The target is an acyl carrier protein from Streptomyces.

Target sequence: MDAVHDHVIAVLTDKFEVPSDTIRPGVSLSELGLDSLAVTELLVTLQEHYGTSAPDDAVSGEATPDDVVALVHELRDGTRQSDGQGTPE

Starting binder: PEFEAREALKELERASKFPYSPEELAKLFMKVFPVLEKLLREGVLDENMRRLANKYLEIKRSGEYIRYAKSKGKKLFIRVAMQVARKAIAAQ

A model of the two together, with the target as the first chain:
Amino acid sequence: MDAVHDHVIAVLTDKFEVPSDTIRPGVSLSELGLDSLAVTELLVTLQEHYGTSAPDDAVSGEATPDDVVALVHELRDGTRQSDGQGTPE
Amino acid sequence: PEFEAREALKELERASKFPYSPEELAKLFMKVFPVLEKLLREGVLDENMRRLANKYLEIKRSGEYIRYAKSKGKKLFIRVAMQVARKAIAAQ
């Protein structure tokens, strides 16, 4: 069970009104109908929920929802290191 | 300035809840663009809000905001502006 995956799907279906039956492996965000503003807002929505930050080019419209899930997992690992915790020694 | 961000936010919140004509929305968006430009210049936005504001302003330069005023994408356009304004106000 992957709560990040479930959350990404929920954001796509609820906030961006993507029909759930169109979200399949290999389908890109642009194929789901998200333009560049929508992709940016999706990333910002997720980054603020999880307290993370990513570069502008971390995800494009060619990315899939699974790519977004993987990015969120990667950023959460980095968030532990950036939130004022000491640098690992 | 900051006061203009608060006034824009009030009207954006109303536009999110009540029907606005495409003409009313286009006028609102034109009022919002200079507010976002000022917020970017003042450096009060965090990185995420800067990304949103910059994408929003690309739409001004292309003229596409009129399309957003007439389409289901208007929810997205209103929502992004409110988010940036709220964050800027909270940073004060």

All structures and changes in binding described here are computed predictions, unconfirmed by measurement.

Q: Binder K55, in helix 3, rests against target S36 and L37, while binder Q83, in helix 5, only grazes target E41, V44 and E48. Does K55R/Q83W make the binder stick better?

A: Yes, predicted binding improves, and this becomes the current lead. R55 keeps the old contacts and adds a hydrogen bond to target T40, W83 covers target E41, V44, T45 and E48, and binder N48 gains a hydrogen bond to target E48. The broad indole plausibly fills underused space, though neither substitution is tested alone.

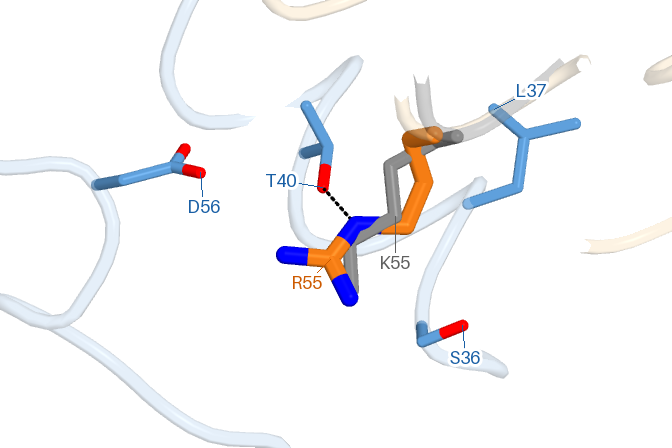
K55R, with the old side chain gray, the new one orange, and target S36, L37, T40 and D56 blue. Here and below, any dashes link polar atoms that lie close in one sampled model; the description keeps to bonds found in a majority of the models.

Q: Binder N48, in helix 3, touches target V44 and hydrogen-bonds to target E48, both also contacted by binder W83. Does N48L/W83Y retain, exceed or fall short of the current lead's binding?

A: It is predicted to fall far short, and no reliable complex emerges. Leucine cannot make the side-chain hydrogen bond and tyrosine offers less surface than tryptophan, so either could be responsible.

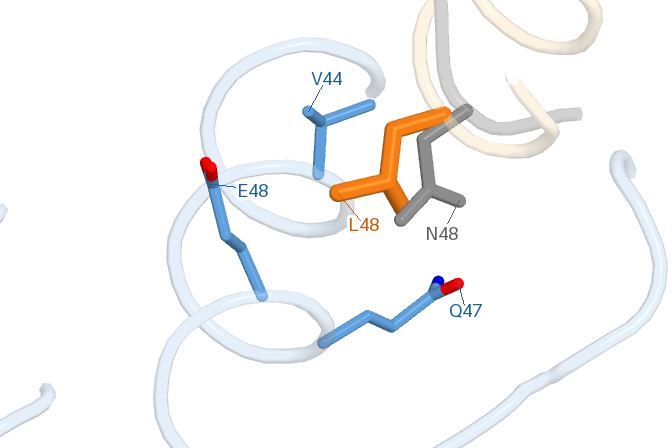
N48L beside target V44, Q47 and E48.

Q: Binder R55 contacts target S36, L37 and T40. Binder R79, in helix 5, hydrogen-bonds to the backbone of target K15 and forms a salt bridge with target E41. Will the target be bound less tightly after R55H/R79Y?

A: Yes, far less tightly in the prediction, with the binder's placement uncertain. Swapping long, positive side chains for rings probably suits this acidic target poorly, but the two effects cannot be separated.

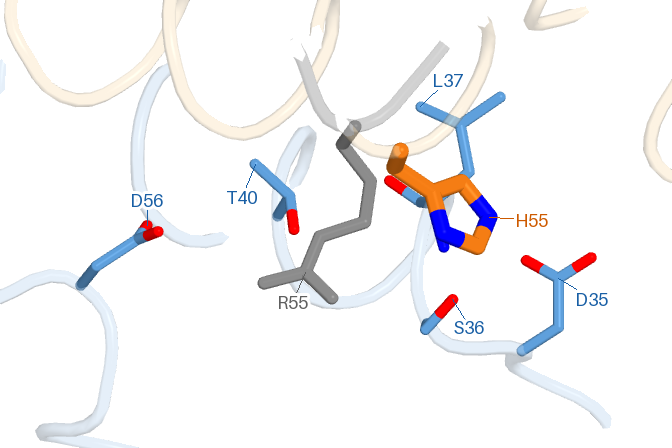
R55H with target D35, S36, L37, T40 and D56.

Q: Binder L52, in helix 3, nestles against target T40, E41 and V44. What does L52A do to affinity?

A: It sharply lowers predicted affinity, leaving no dependable bound arrangement. Alanine's methyl group is probably too small to replace leucine's hydrophobic contact with the target helix.

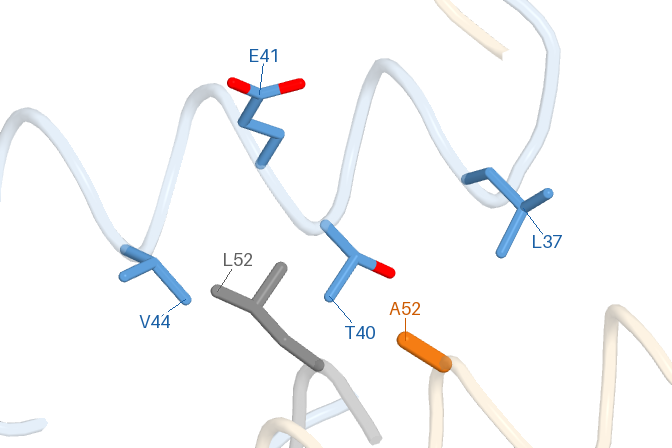
L52A facing target L37, T40, E41 and V44.

Q: Binder E42, in helix 2, makes no consistent contact with the target. Does E42S affect binding?

A: It doesn't appear to in the prediction, so the current lead stays. Serine also leaves the target untouched, suggesting that this charge matters little to the interface.

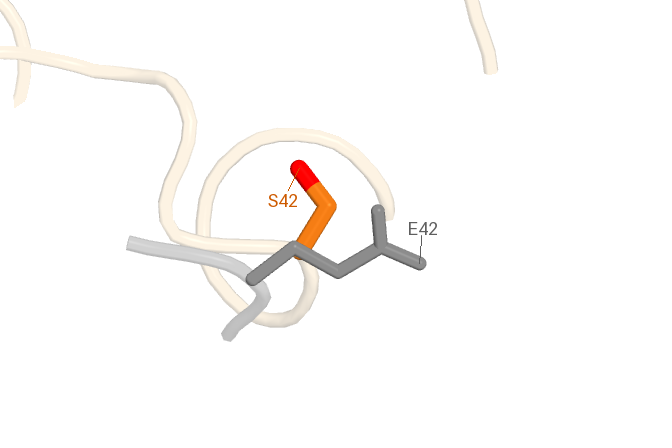
E42S, with no target residue close enough to draw.

Q: Binder R67, in helix 4, has no regular target partner in the current lead. Say we introduce R67N: gain, loss or no real change?

A: No real change in computed binding, and R67 is kept. Asparagine finds no partner either, which may explain the indifference.

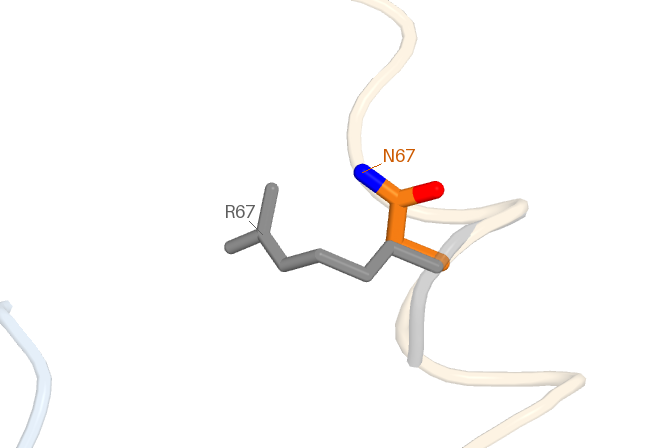
R67N, with no target residue in range.

Q: Binder P1, at the N-terminus, has no lasting target contact. Does P1S make the binder stick better?

A: Yes, modelled binding improves, and P1S joins the current lead. Serine does not engage the target either, so the contacts do not explain the gain.

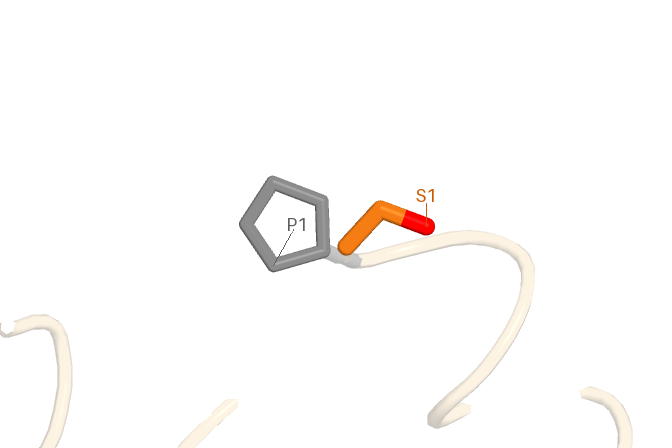
P1S, with no target residue near enough to show.

Q: Binder R79 pairs with target E41 and lies against the similarly charged target K15. Does R79A retain, exceed or fall short of the current lead's binding?

A: It falls far short in predicted binding, without a trustworthy docking position. This step isolates R79 and suggests that its salt bridge and packing outweigh any repulsion from target K15.

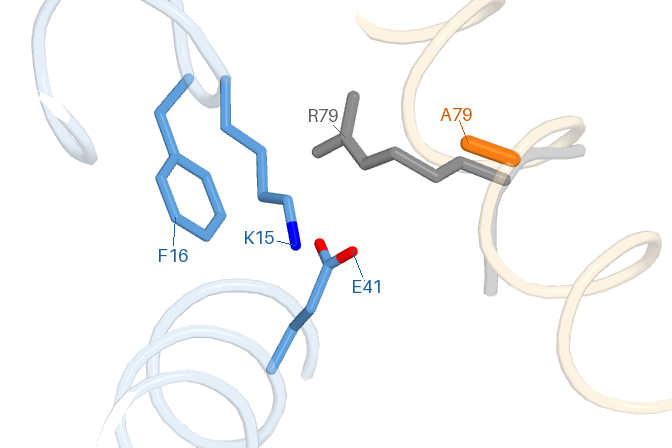
R79A near target K15, F16 and E41.

Q: Binder V80, in helix 5, sits against target L37 and E41. Will the target be bound less tightly after V80Y?

A: Yes, much weaker binding is expected, and the complex cannot be modelled reliably. Tyrosine is probably too bulky for the space that valine occupies.

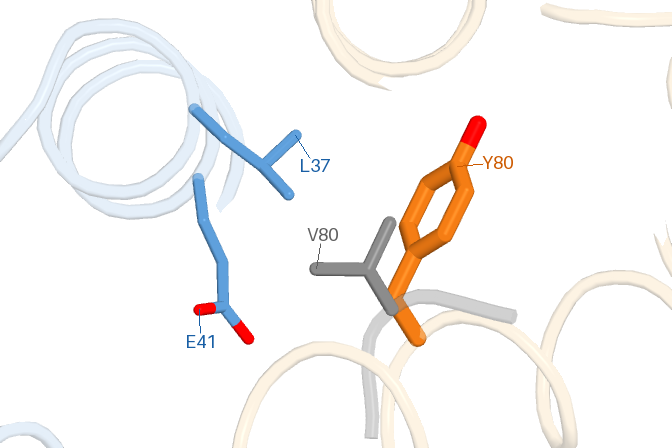
V80Y opposite target L37 and E41.

Q: Binder D46, in the loop before helix 3, lies near another negative charge, target E48. What does D46L do to affinity?

A: It greatly lowers predicted affinity, and the binding geometry becomes uncertain. The contacts do not explain this, since removing a repulsion should help. Aspartate often caps the start of a helix, so it may support the binder's own shape.

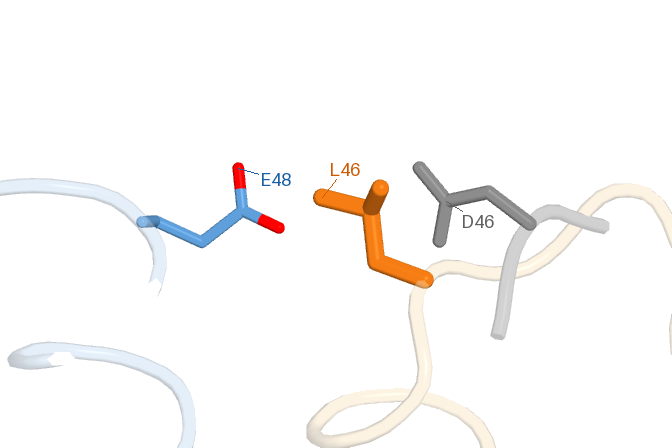
D46L near target E48.

Q: Binder R51, in helix 3, hydrogen-bonds to the backbone of target A54, touches target P55 and forms a salt bridge with target D56. Does R51M affect binding?

A: It seems to: predicted binding improves, and R51M is carried forward. Methionine gives up those polar bonds and simply rests against target D56, while binder N48 gains a hydrogen bond to target Q47. A smaller, neutral side chain may let its neighbours settle more favorably.

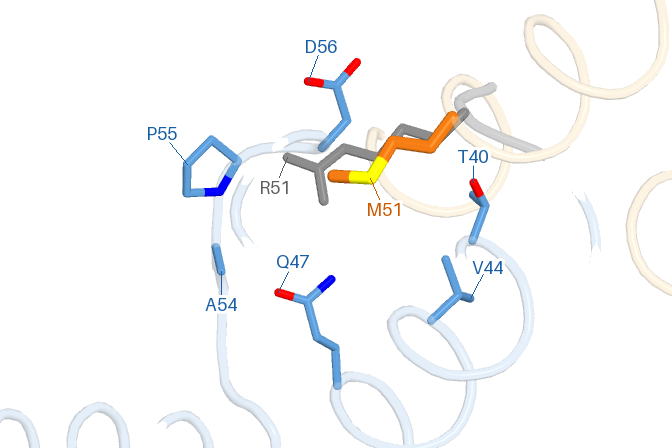
R51M with target Q47, A54, P55 and D56 among the residues drawn.

Q: Binder R55 touches target S36 and L37 and hydrogen-bonds to target T40, while binder K74, in helix 5, has no consistent contact. Say we introduce R55K/K74H: gain, loss or no real change?

A: A predicted gain, and both enter the current lead. The restored lysine hydrogen-bonds to target S36 and lies along target L37 and T40, while H74 finds no partner. Either substitution could be responsible, though arginine is evidently not required at position 55.

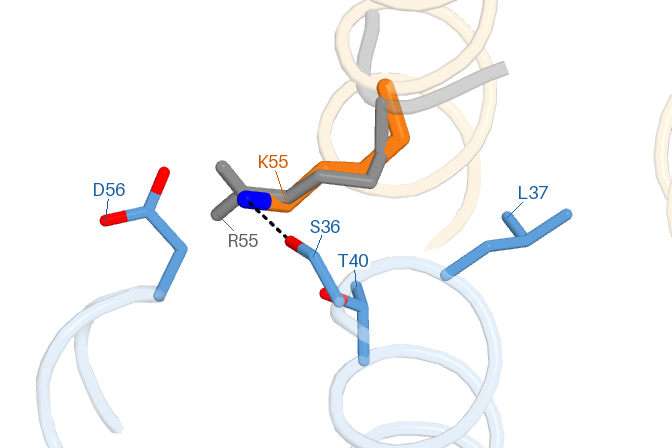
R55K beside target S36, L37, T40 and D56.

Q: Binder L52 meets target T40, E41 and V44, while binder F77, in helix 5, just brushes target L37. Does L52S/F77H make the binder stick better?

A: No, computed binding is far worse, with no convincing complex. A small, polar serine probably sacrifices the same packing as L52A, although F77H may contribute.

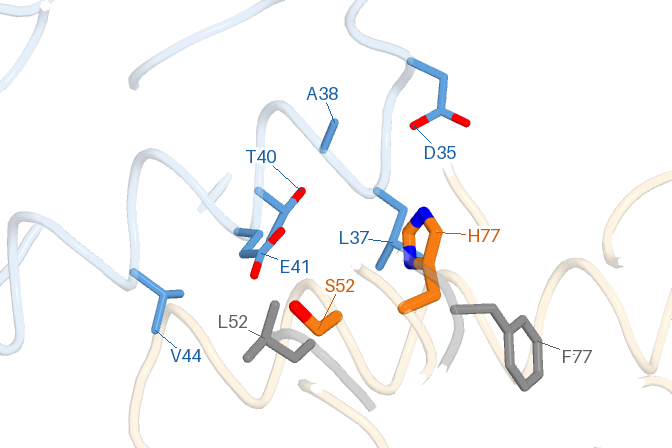
L52S/F77H with target D35, L37, A38, T40, E41 and V44.

Q: Binder E47, in helix 3, skims target S53, and binder K55 engages target S36, L37 and T40. Does E47I/K55E retain, exceed or fall short of the current lead's binding?

A: It is predicted to fall far short, and its contacts cannot be assigned with confidence. Glutamate at position 55 may be repelled by target D35 and D56, but this step cannot exclude a cost from E47I.

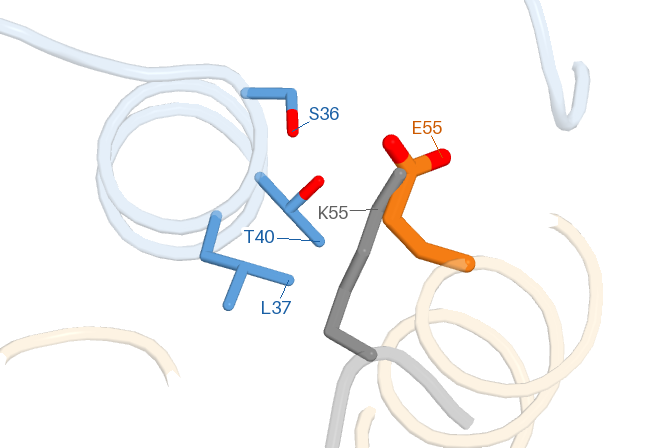
K55E beside target S36, L37 and T40.

Q: Binder M49, in helix 3, has only glancing contact with target V44 and E48, while binder R79 touches target K15 and pairs with target E41. Will the target be bound less tightly after M49F/R79A?

A: Yes, far less tightly by prediction, with no well-defined placement. R79A is already very costly alone, so the lost salt bridge may suffice, and the effect of M49F remains unknown.

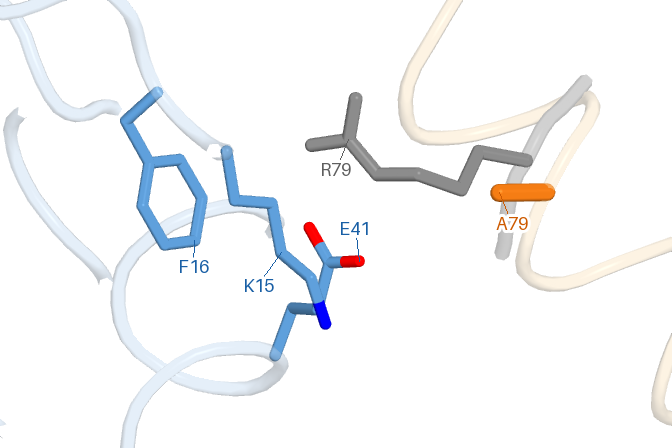
R79A with target K15, F16 and E41.

Q: Binder S21, in a loop, makes no sustained target contact. What does S21T do to affinity?

A: It lowers predicted affinity and is not kept. Threonine also stays off the target, so the contacts offer no explanation, though its branched side chain might suit the loop less well.

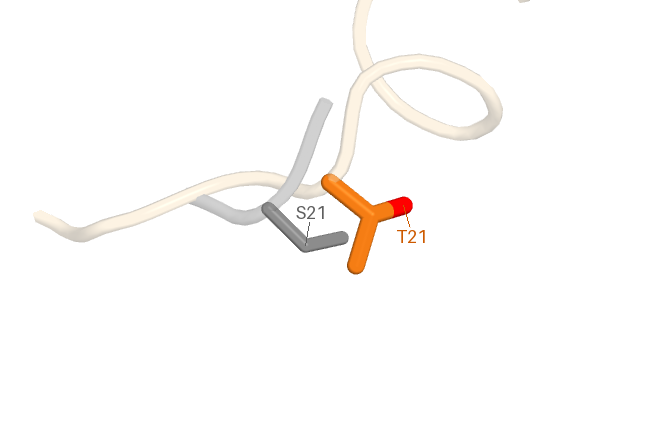
S21T, with no target residue close enough to appear.

The best design overall carries P1S/R51M/K74H/Q83W, with position 55 back at lysine. Its interface is modelled confidently, and it is predicted to bind far better than the starting binder.

Final binder: SEFEAREALKELERASKFPYSPEELAKLFMKVFPVLEKLLREGVLDENMRMLANKYLEIKRSGEYIRYAKSKGHKLFIRVAMWVARKAIAAQ

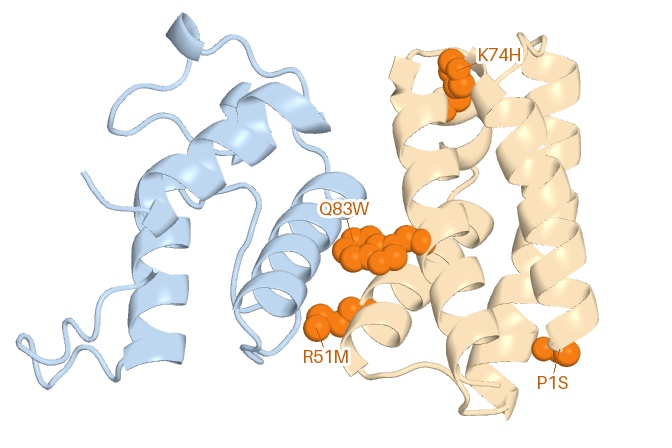
The final complex, with the target pale blue, the binder pale orange, and side chains that differ from the start as orange spheres.

The predictions favor a binder whose helices 3 and 5 lay hydrophobic side chains along the target helix bearing L37, T40, E41 and V44. On the binder, that means leucine at 52, compact valine at 80 and probably a broad tryptophan at 83, with Y56, I59, Y68 and L76 gathered around target L37.

Around this core, they favor polar partners: binder R79 for target E41, and binder N48 for target Q47 and E48. Lysine or arginine suits position 55, beside target S36 and T40. The final model also pairs binder R67 and K87 with target D35 and E48 respectively, although R67 appears dispensable in an earlier lead. Salt bridges are not always preferable, since neutral methionine outperforms arginine at 51.

The predictions argue against shrinking binder L52, putting a bulky ring at 80, removing R79 or replacing D46 with leucine, and, less certainly, against a negative charge at 55. Away from the interface, they favor serine at 1 and 21, for reasons the contacts do not reveal.